The binder, an antibody Fv, covered a surface of several helices and their connecting loops on calmodulin from Entamoeba histolytica. All structures and changes in binding reported here were computed, and none was measured.

Target sequence: MTEEELRQVFDIFAFEGTDYITTVSLKRVMTTLGEKLTNEEINAMIKEADTDKDGKISFEEFKRVVTSE

Starting design: VH: QVQLQQSGTELMRPGASVKISCKAFGYDITHNHMNWMKQRPGQGLDWIGYIIAAFDYQTNNRKFKGKATLTVDRSSSTAYMELSSLTSEDSAVYYCARLGLFYSDKGYWGQGTLVTVSA VL: DIVLTQSPTYLAVSLGQRATISCRASESIALFFFRGLHWYQQKPGQPPKLLIYRVSNLASGIPARFSGSGSRTDFTLTINPVETDDVATYYCQQMDVPYITFGSGTKLEIK

Modelled complex:
């Protein structure tokens, strides 16, 4: 997956007007995709990628998780 | 109830184009991903691509770039896949599907459309 | 691109016994919030039916005799006990947005 492809995927999930994935933006996208997730499940997803513990996912955090082994 | 209904069998000549339809019932076609798959007789499934109309986003398997064109008509709740420059390699059953994702146990497939390409 | 290789290609099992189907990914499959490995059953003339999503979760309406396990590159579908209704072809599938890949397939028969 190229960095350009990664950016396109990230931008789908990012909160509008920011360069971050948040619980609000993640839940909105998942609901649009037909996924019924609890707030606990959404928070758990954010925590898996959130290395700086700011409650959101930067593009660099996203890239690291998606490209890691 | 969610249902995907595909158009009927297509008998085509080499070099022609064909447009296969997939009509969605029971949900908003624009607020979900719509996948297309190819399955040749006795063989496995090849993912062609998907479109998410609500996000104005689509992506395709590199193998099908230039071969398949995906669109959605919101007013008719119908997804389309057009196959161009047909060859015998394009003879297959084609499926549209809303796949089960992430935490969802939902997966809905159309009944399939047989495309046969012969001289 | 991730390639999913299933083994065996053909599997014959006696009624009431355990069937084990393997799926190996060419790259590690992470369970990041849109990645996962799924299992489908397909009978002739029918579209595939979802059995297991995200490695080990049983899809709605699927009997508990189906189970899934695995991590990273090695995944397993288990059918125990095998019944006559289980004669079908089984596919693994990875969901790694934007890309989707299906496994090579395993045909289950009753011997």
């Amino acid at each position: 997956m190229t960095e350009e492809e990664l950016r396109q995927v990230f931008d789908i999930f990012a909160f509008e007007g920011t360069d971050y994935i948040t619980t609000v933006s993640l839940k909105r996208v998942m609901t649009t995709l037909g996924e019924k997730l609890t707030n606990e499940e959404i928070n758990a997803m954010i925590k898996e990628a959130d290395t700086d513990k700011d409650g959101k996912i930067s593009f660099e955090e996203f890239k690291r998780v998606v490209t890691s082994e | 109830q969610v249902q995907l209904q595909q158009s009927g069998t297509e008998l085509m000549r080499p070099g022609a184009s064909v447009k296969i339809s997939c009509k969605a019932f029971g949900y908003d076609i624009t607020h979900n991903h719509m996948n297309w798959m190819k399955q040749r007789p006795g063989q496995g499934l090849d993912w062609i691509g998907y479109i998410i109309a609500a996000f104005d986003y689509q992506t395709n398997n590199r193998k099908f770039k230039g071969k398949a064109t995906l669109t959605v008509d919101r007013s008719s709740s119908t997804a389309y896949m057009e196959l161009s420059s047909l060859t015998s390699e394009d003879s297959a059953v084609y499926y549209c599907a809303r796949l089960g994702l992430f935490y969802s146990d939902k997966g809905y497939w159309g009944q399939g459309t047989l495309v046969t390409v012969s001289a | 691109d991730i390639v999913l290789t299933q083994s065996p290609t053909y599997l014959a099992v006696s009624l009431g016994q355990r069937a084990t189907i393997s799926c190996r990914a060419s790259e590690s499959i992470a369970l990041f919030f849109f990645r996962g490995l799924h299992w489908y059953q397909q009978k002739p003339g029918q579209p595939p039916k979802l059995l297991i999503y995200r490695v080990s979760n049983l899809a709605s309406g699927i009997p508990a005799r189906f189970s899934g396990s695995g991590s990273r590159t090695d995944f397993t579908l288990t059918i125990n006990p095998v019944e006559t209704d289980d004669v079908a072809t089984y596919y693994c599938q990875q969901m790694d947005v934007p890309y989707i890949t299906f496994g090579s397939g395993t045909k289950l028969e009753i011997k």

Binder residues carry the prefix H: (heavy chain) or L: (light chain) and are numbered sequentially along each chain, while target residues have no prefix. The starting design, which could not be placed reliably on the target, served as the initial running best.

## Design 1

After L:F34W, the binder was predicted to bind as before. The substitution enlarged an aromatic side chain in CDR-L1, but neither version had a dependable pose from which to read contacts. It was not kept.

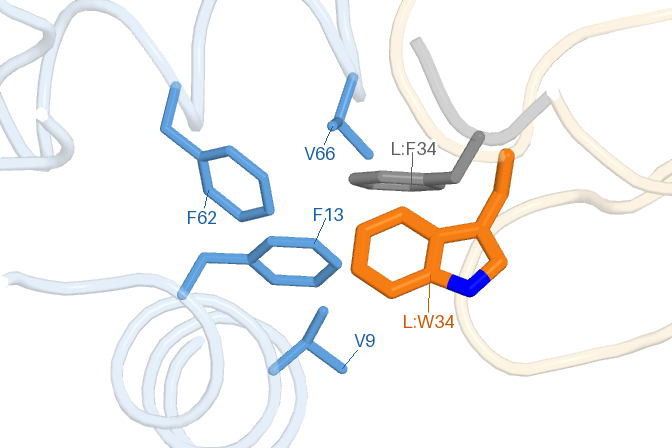
L:F34W near target V9, F13, F62 and V66, with the old side chain gray, the new one orange and target residues blue. Each close-up shows one of several predicted models, with close polar atoms joined by dashes; some don't hold up in repeat predictions, and the text doesn't count them.

## Design 2

H:R98F + H:Y103D: no predicted change in binding. CDR-H3 lost a positive charge and gained a negative one, while the binding mode remained uncertain. Both substitutions were dropped.

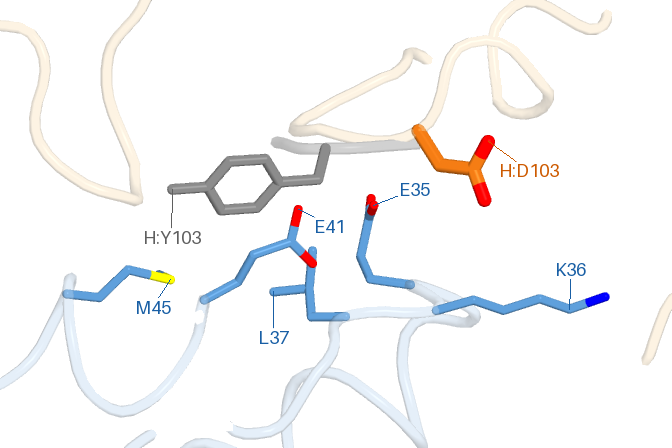
H:Y103D near target E35, K36, L37, E41 and M45.

## Design 3

The computed result for L:S28T + L:Y99P was a setback. The pair added a methyl group in CDR-L1 and replaced an aromatic residue with proline in CDR-L3. Without a reliable pose, contacts could not explain the decline, and the starting design stood.

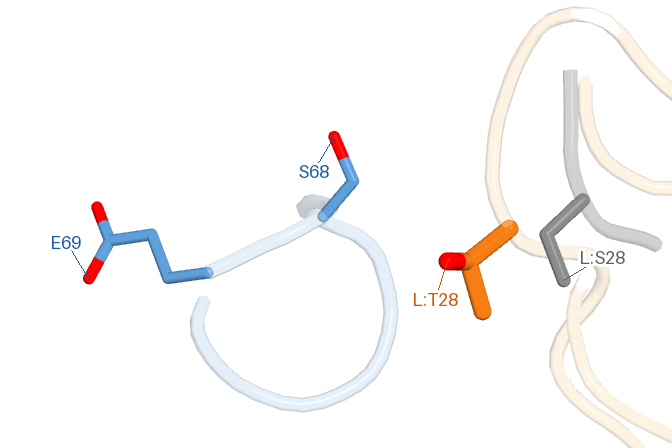
L:S28T near target S68 and E69.

## Design 4

With H:N32S + L:R35K, the complex was expected to be as stable as before. These conservative substitutions kept CDR-H1 polar and CDR-L1 charged at those positions. The pose stayed unresolved, and the pair was set aside.

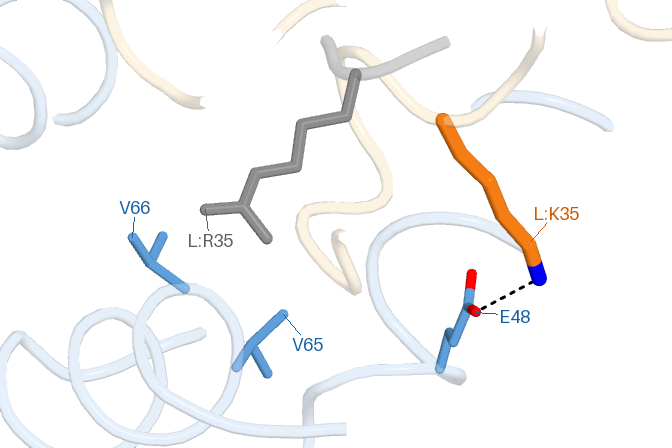
L:R35K near target E48, V65 and V66.

## Design 5

The H:Y57F variant was predicted to keep the affinity of the running best. Removing this hydroxyl from CDR-H2 left the binder's placement uncertain, and tyrosine was retained.

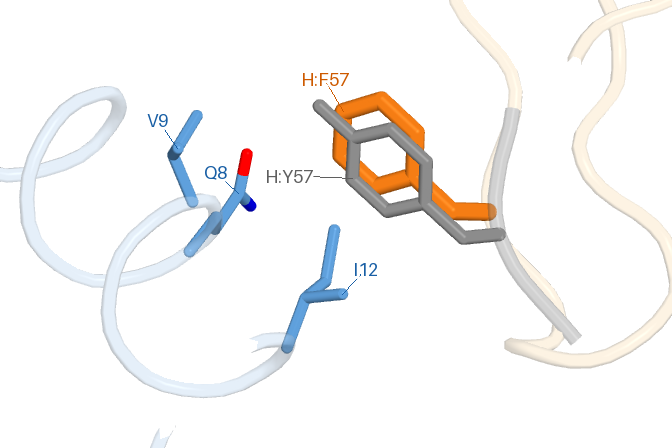
H:Y57F near target Q8, V9 and I12.

## Design 6

After H:H33V + H:I52M, the binder was predicted to bind tighter. A credible pose emerged, in which H:V33 of CDR-H1 and H:M52 of CDR-H2 both rested against target L33. Replacing a polar histidine with valine and a branched isoleucine with flexible methionine plausibly made a better nonpolar seat for that leucine, although their contributions could not be separated. This design became the running best.

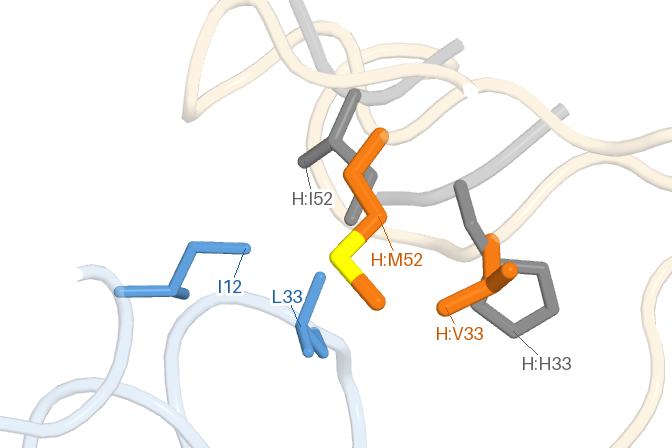
H:I52M and H:H33V with target I12 and L33.

## Design 7

H:F55Y + H:Y103G: no change in modelled binding. In CDR-H2, H:Y55 lay against target I12, V29, T32 and L33, as phenylalanine had. In CDR-H3, glycine gave up the tyrosine's packing with L37, E41 and M45 and only grazed E35, while H:L101 lost its backbone hydrogen bond to E35. The neutral result despite these losses suggested that H:Y103 contributed little, unless H:F55Y compensated. Neither substitution was kept.

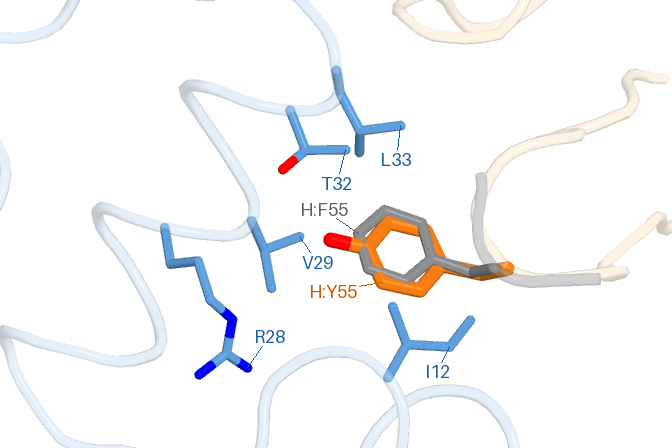
H:F55Y with target I12, R28, V29, T32 and L33.

## Design 8

For H:M52L, the prediction was a setback. Leucine still met target L33, but H:V33 no longer did. The backbone hydrogen bond from H:L101 to E35 and the contact of H:Y103 with E41 also disappeared. A branched side chain may have fitted less well here, shifting the neighboring loops, so hydrophobicity alone seemed insufficient. Methionine stayed.

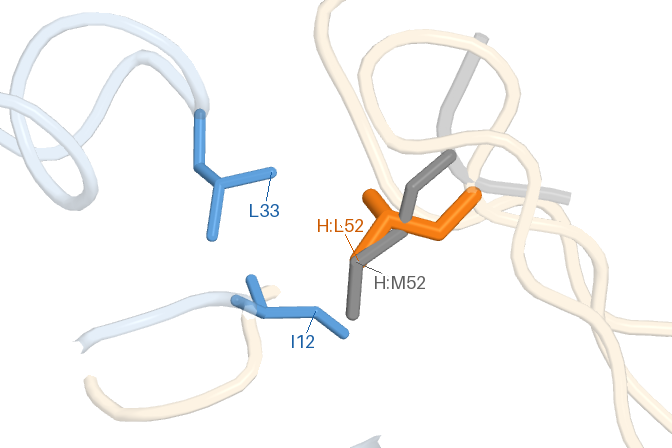
H:M52L with target I12 and L33.

## Design 9

With L:F34V, the modelled complex was as stable as before. Phenylalanine had touched target F62, whereas the shorter valine made no persistent contact. That aromatic pairing apparently added little in this background, and the running best was unchanged.

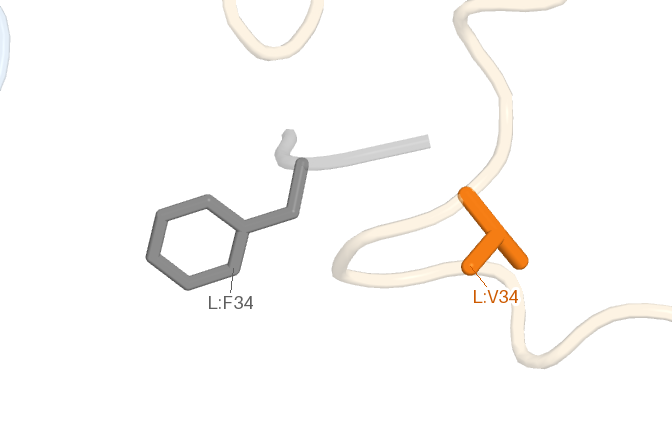
L:F34V, with the old binder overlaid on the new pose and no target residue close enough to be drawn.

## Design 10

The H:Y103K variant was predicted to gain affinity for the target. Tyrosine had lain against target L37, E41 and M45. Lysine kept the L37 contact, formed a salt bridge with E41 and hydrogen-bonded to the backbone of K36. Nearby, H:F102 gained contacts with L37 and E41, while L:F32 exchanged I57 for E48.

Lysine probably suited this spot because its aliphatic stem could lie along the leucine while its charged tip reached the glutamate. Neither aspartate nor glycine, tried earlier within pairs, offered that combination. H:Y103K was carried forward.

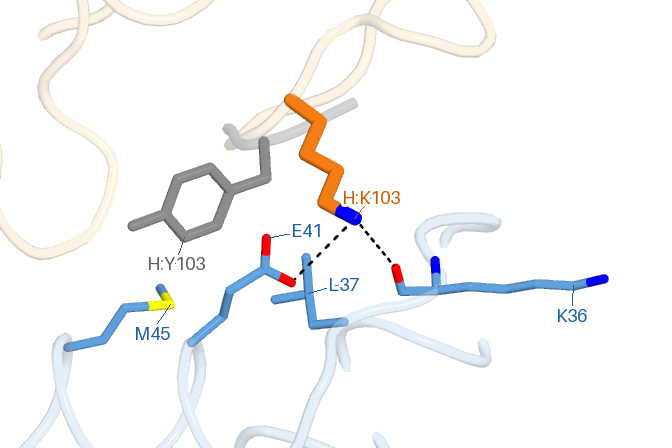
H:Y103K with target K36, L37, E41 and M45.

## Design 11

After H:N32S + L:P98L, the binder was expected to bind tighter. H:S32 only brushed target T32 and L33, as asparagine had. In CDR-L3, proline had reached only M1, whereas leucine also met the nonpolar L6 and V9. Wider packing or a less constrained loop might have helped, but the gain could not be assigned to either substitution alone. Both entered the running best.

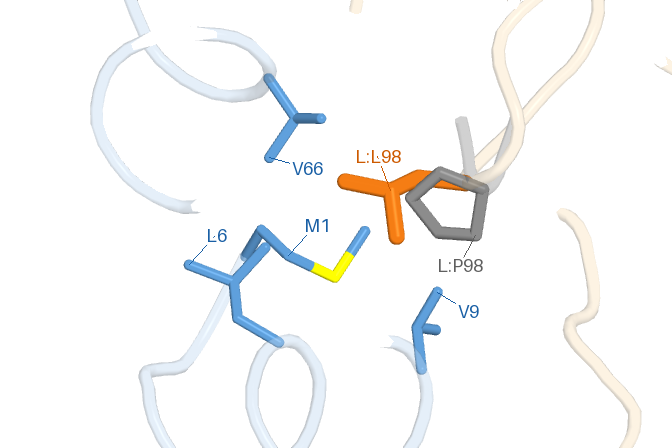
L:P98L with target M1, L6, V9 and V66.

## Design 12

L:L31G: no expected change in binding. This CDR-L1 position made only glancing contact with target E48 as either leucine or glycine, consistent with a peripheral role. Leucine was retained.

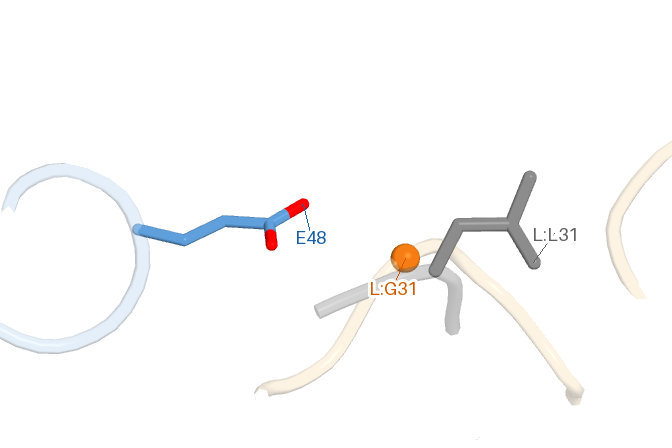
L:L31G with target E48.

## Design 13

The predicted outcome of H:F55W + H:G100N was a setback. Tryptophan kept the phenylalanine's contacts with target I12, V29, T32 and L33, while asparagine in CDR-H3 lost the glycine's faint contact with E35. H:L101 gained packing with L33 and E35, but H:F102 parted from E41 and L:F34 from M45. Added bulk at either position may have displaced the loops, and the pair was discarded.

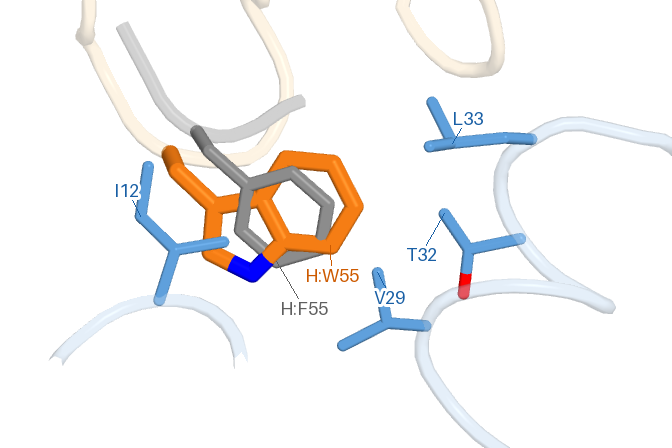
H:F55W with target I12, V29, T32 and L33.

## Design 14

With L:L98S, the complex was expected to be as stable as before. Serine kept the contact with target M1 but lost L6 and V9. The leucine's extra packing therefore seemed dispensable, and the gain in design 11 may instead have come from removing proline or from H:N32S. Leucine remained in the running best.

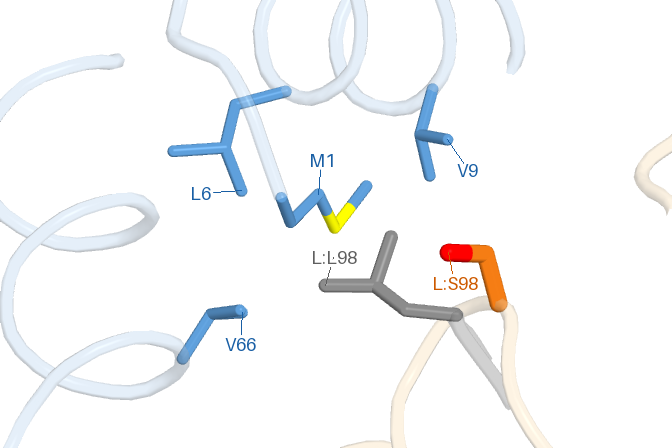
L:L98S with target M1, L6, V9 and V66.

## Design 15

The L:F32Q variant was predicted to gain affinity for the target. In CDR-L1, phenylalanine had pressed against target E48, V65 and E69, whereas glutamine only skimmed E48 and V65. The adjacent L:F33 gained a backbone hydrogen bond to E48 and packing with V65, though it lost L26, and H:F102 lost E41. A flexible polar side chain plausibly suited these acidic surroundings and let its neighbor settle. The substitution was kept.

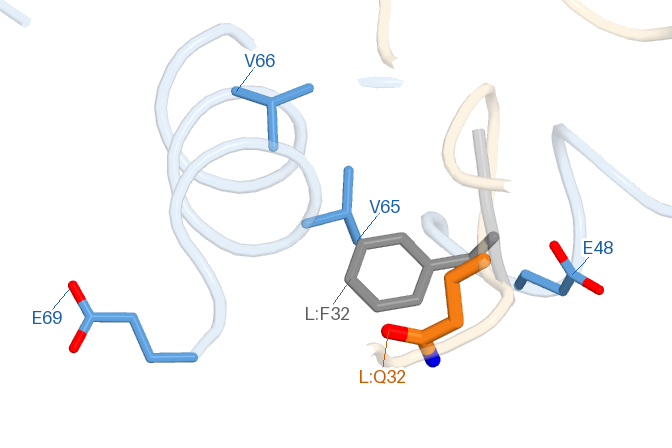
L:F32Q with target E48, V65, V66 and E69.

## Final design and the target's preferences

Design 15 was the overall best, carrying H:N32S + H:H33V + H:I52M + H:Y103K + L:F32Q + L:P98L. Its predicted binding was far better than that of the starting design, although confidence in the modelled interface was only moderate.

Final sequence: VH: QVQLQQSGTELMRPGASVKISCKAFGYDITHSVMNWMKQRPGQGLDWIGYIMAAFDYQTNNRKFKGKATLTVDRSSSTAYMELSSLTSEDSAVYYCARLGLFKSDKGYWGQGTLVTVSA VL: DIVLTQSPTYLAVSLGQRATISCRASESIALQFFRGLHWYQQKPGQPPKLLIYRVSNLASGIPARFSGSGSRTDFTLTINPVETDDVATYYCQQMDVLYITFGSGTKLEIK

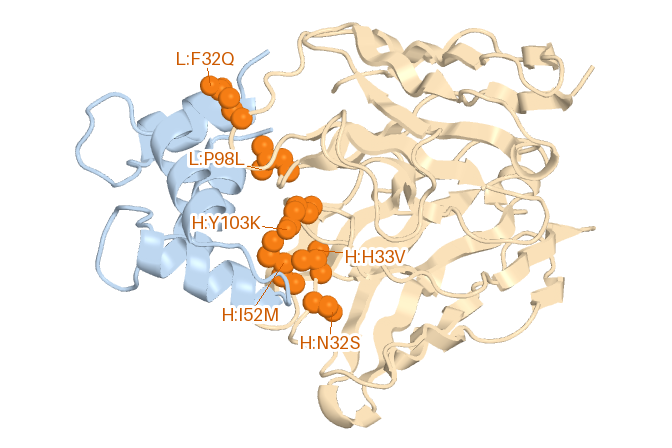
The whole final complex, with the target pale blue, the binder pale orange and side chains that differ from the start shown as orange spheres.

The predictions favored nonpolar coverage of the target's helices. H:V33 and H:M52 seated L33, H:F55 covered I12, V29, T32 and L33, and H:Y57 met V9 and I12. On the light chain, L:F33 contacted M45, I57, F62 and V65, L:F34 contacted F13, M30 and M45, and L:V97 met V9 and F13. Of these, L:F33 and L:V97 were never varied, and L:F34 had tolerated valine in an earlier background.

Polar contacts framed this core. H:L101, H:F102 and H:K103 made backbone hydrogen bonds to E35, as did H:H31 to G34 and L:F33 to E48, while L:R35 bonded to the backbone of V66. The predictions favored a long, positively charged side chain at H:103, spanning L37 and E41, and polar glutamine over phenylalanine at L:32, beside E48. Side-chain size mattered little at L:31, and either leucine or serine served at L:98.

The predictions argued against leucine in place of methionine at H:52, against the added bulk of H:F55W + H:G100N and, with no pose to explain it, against L:S28T + L:Y99P.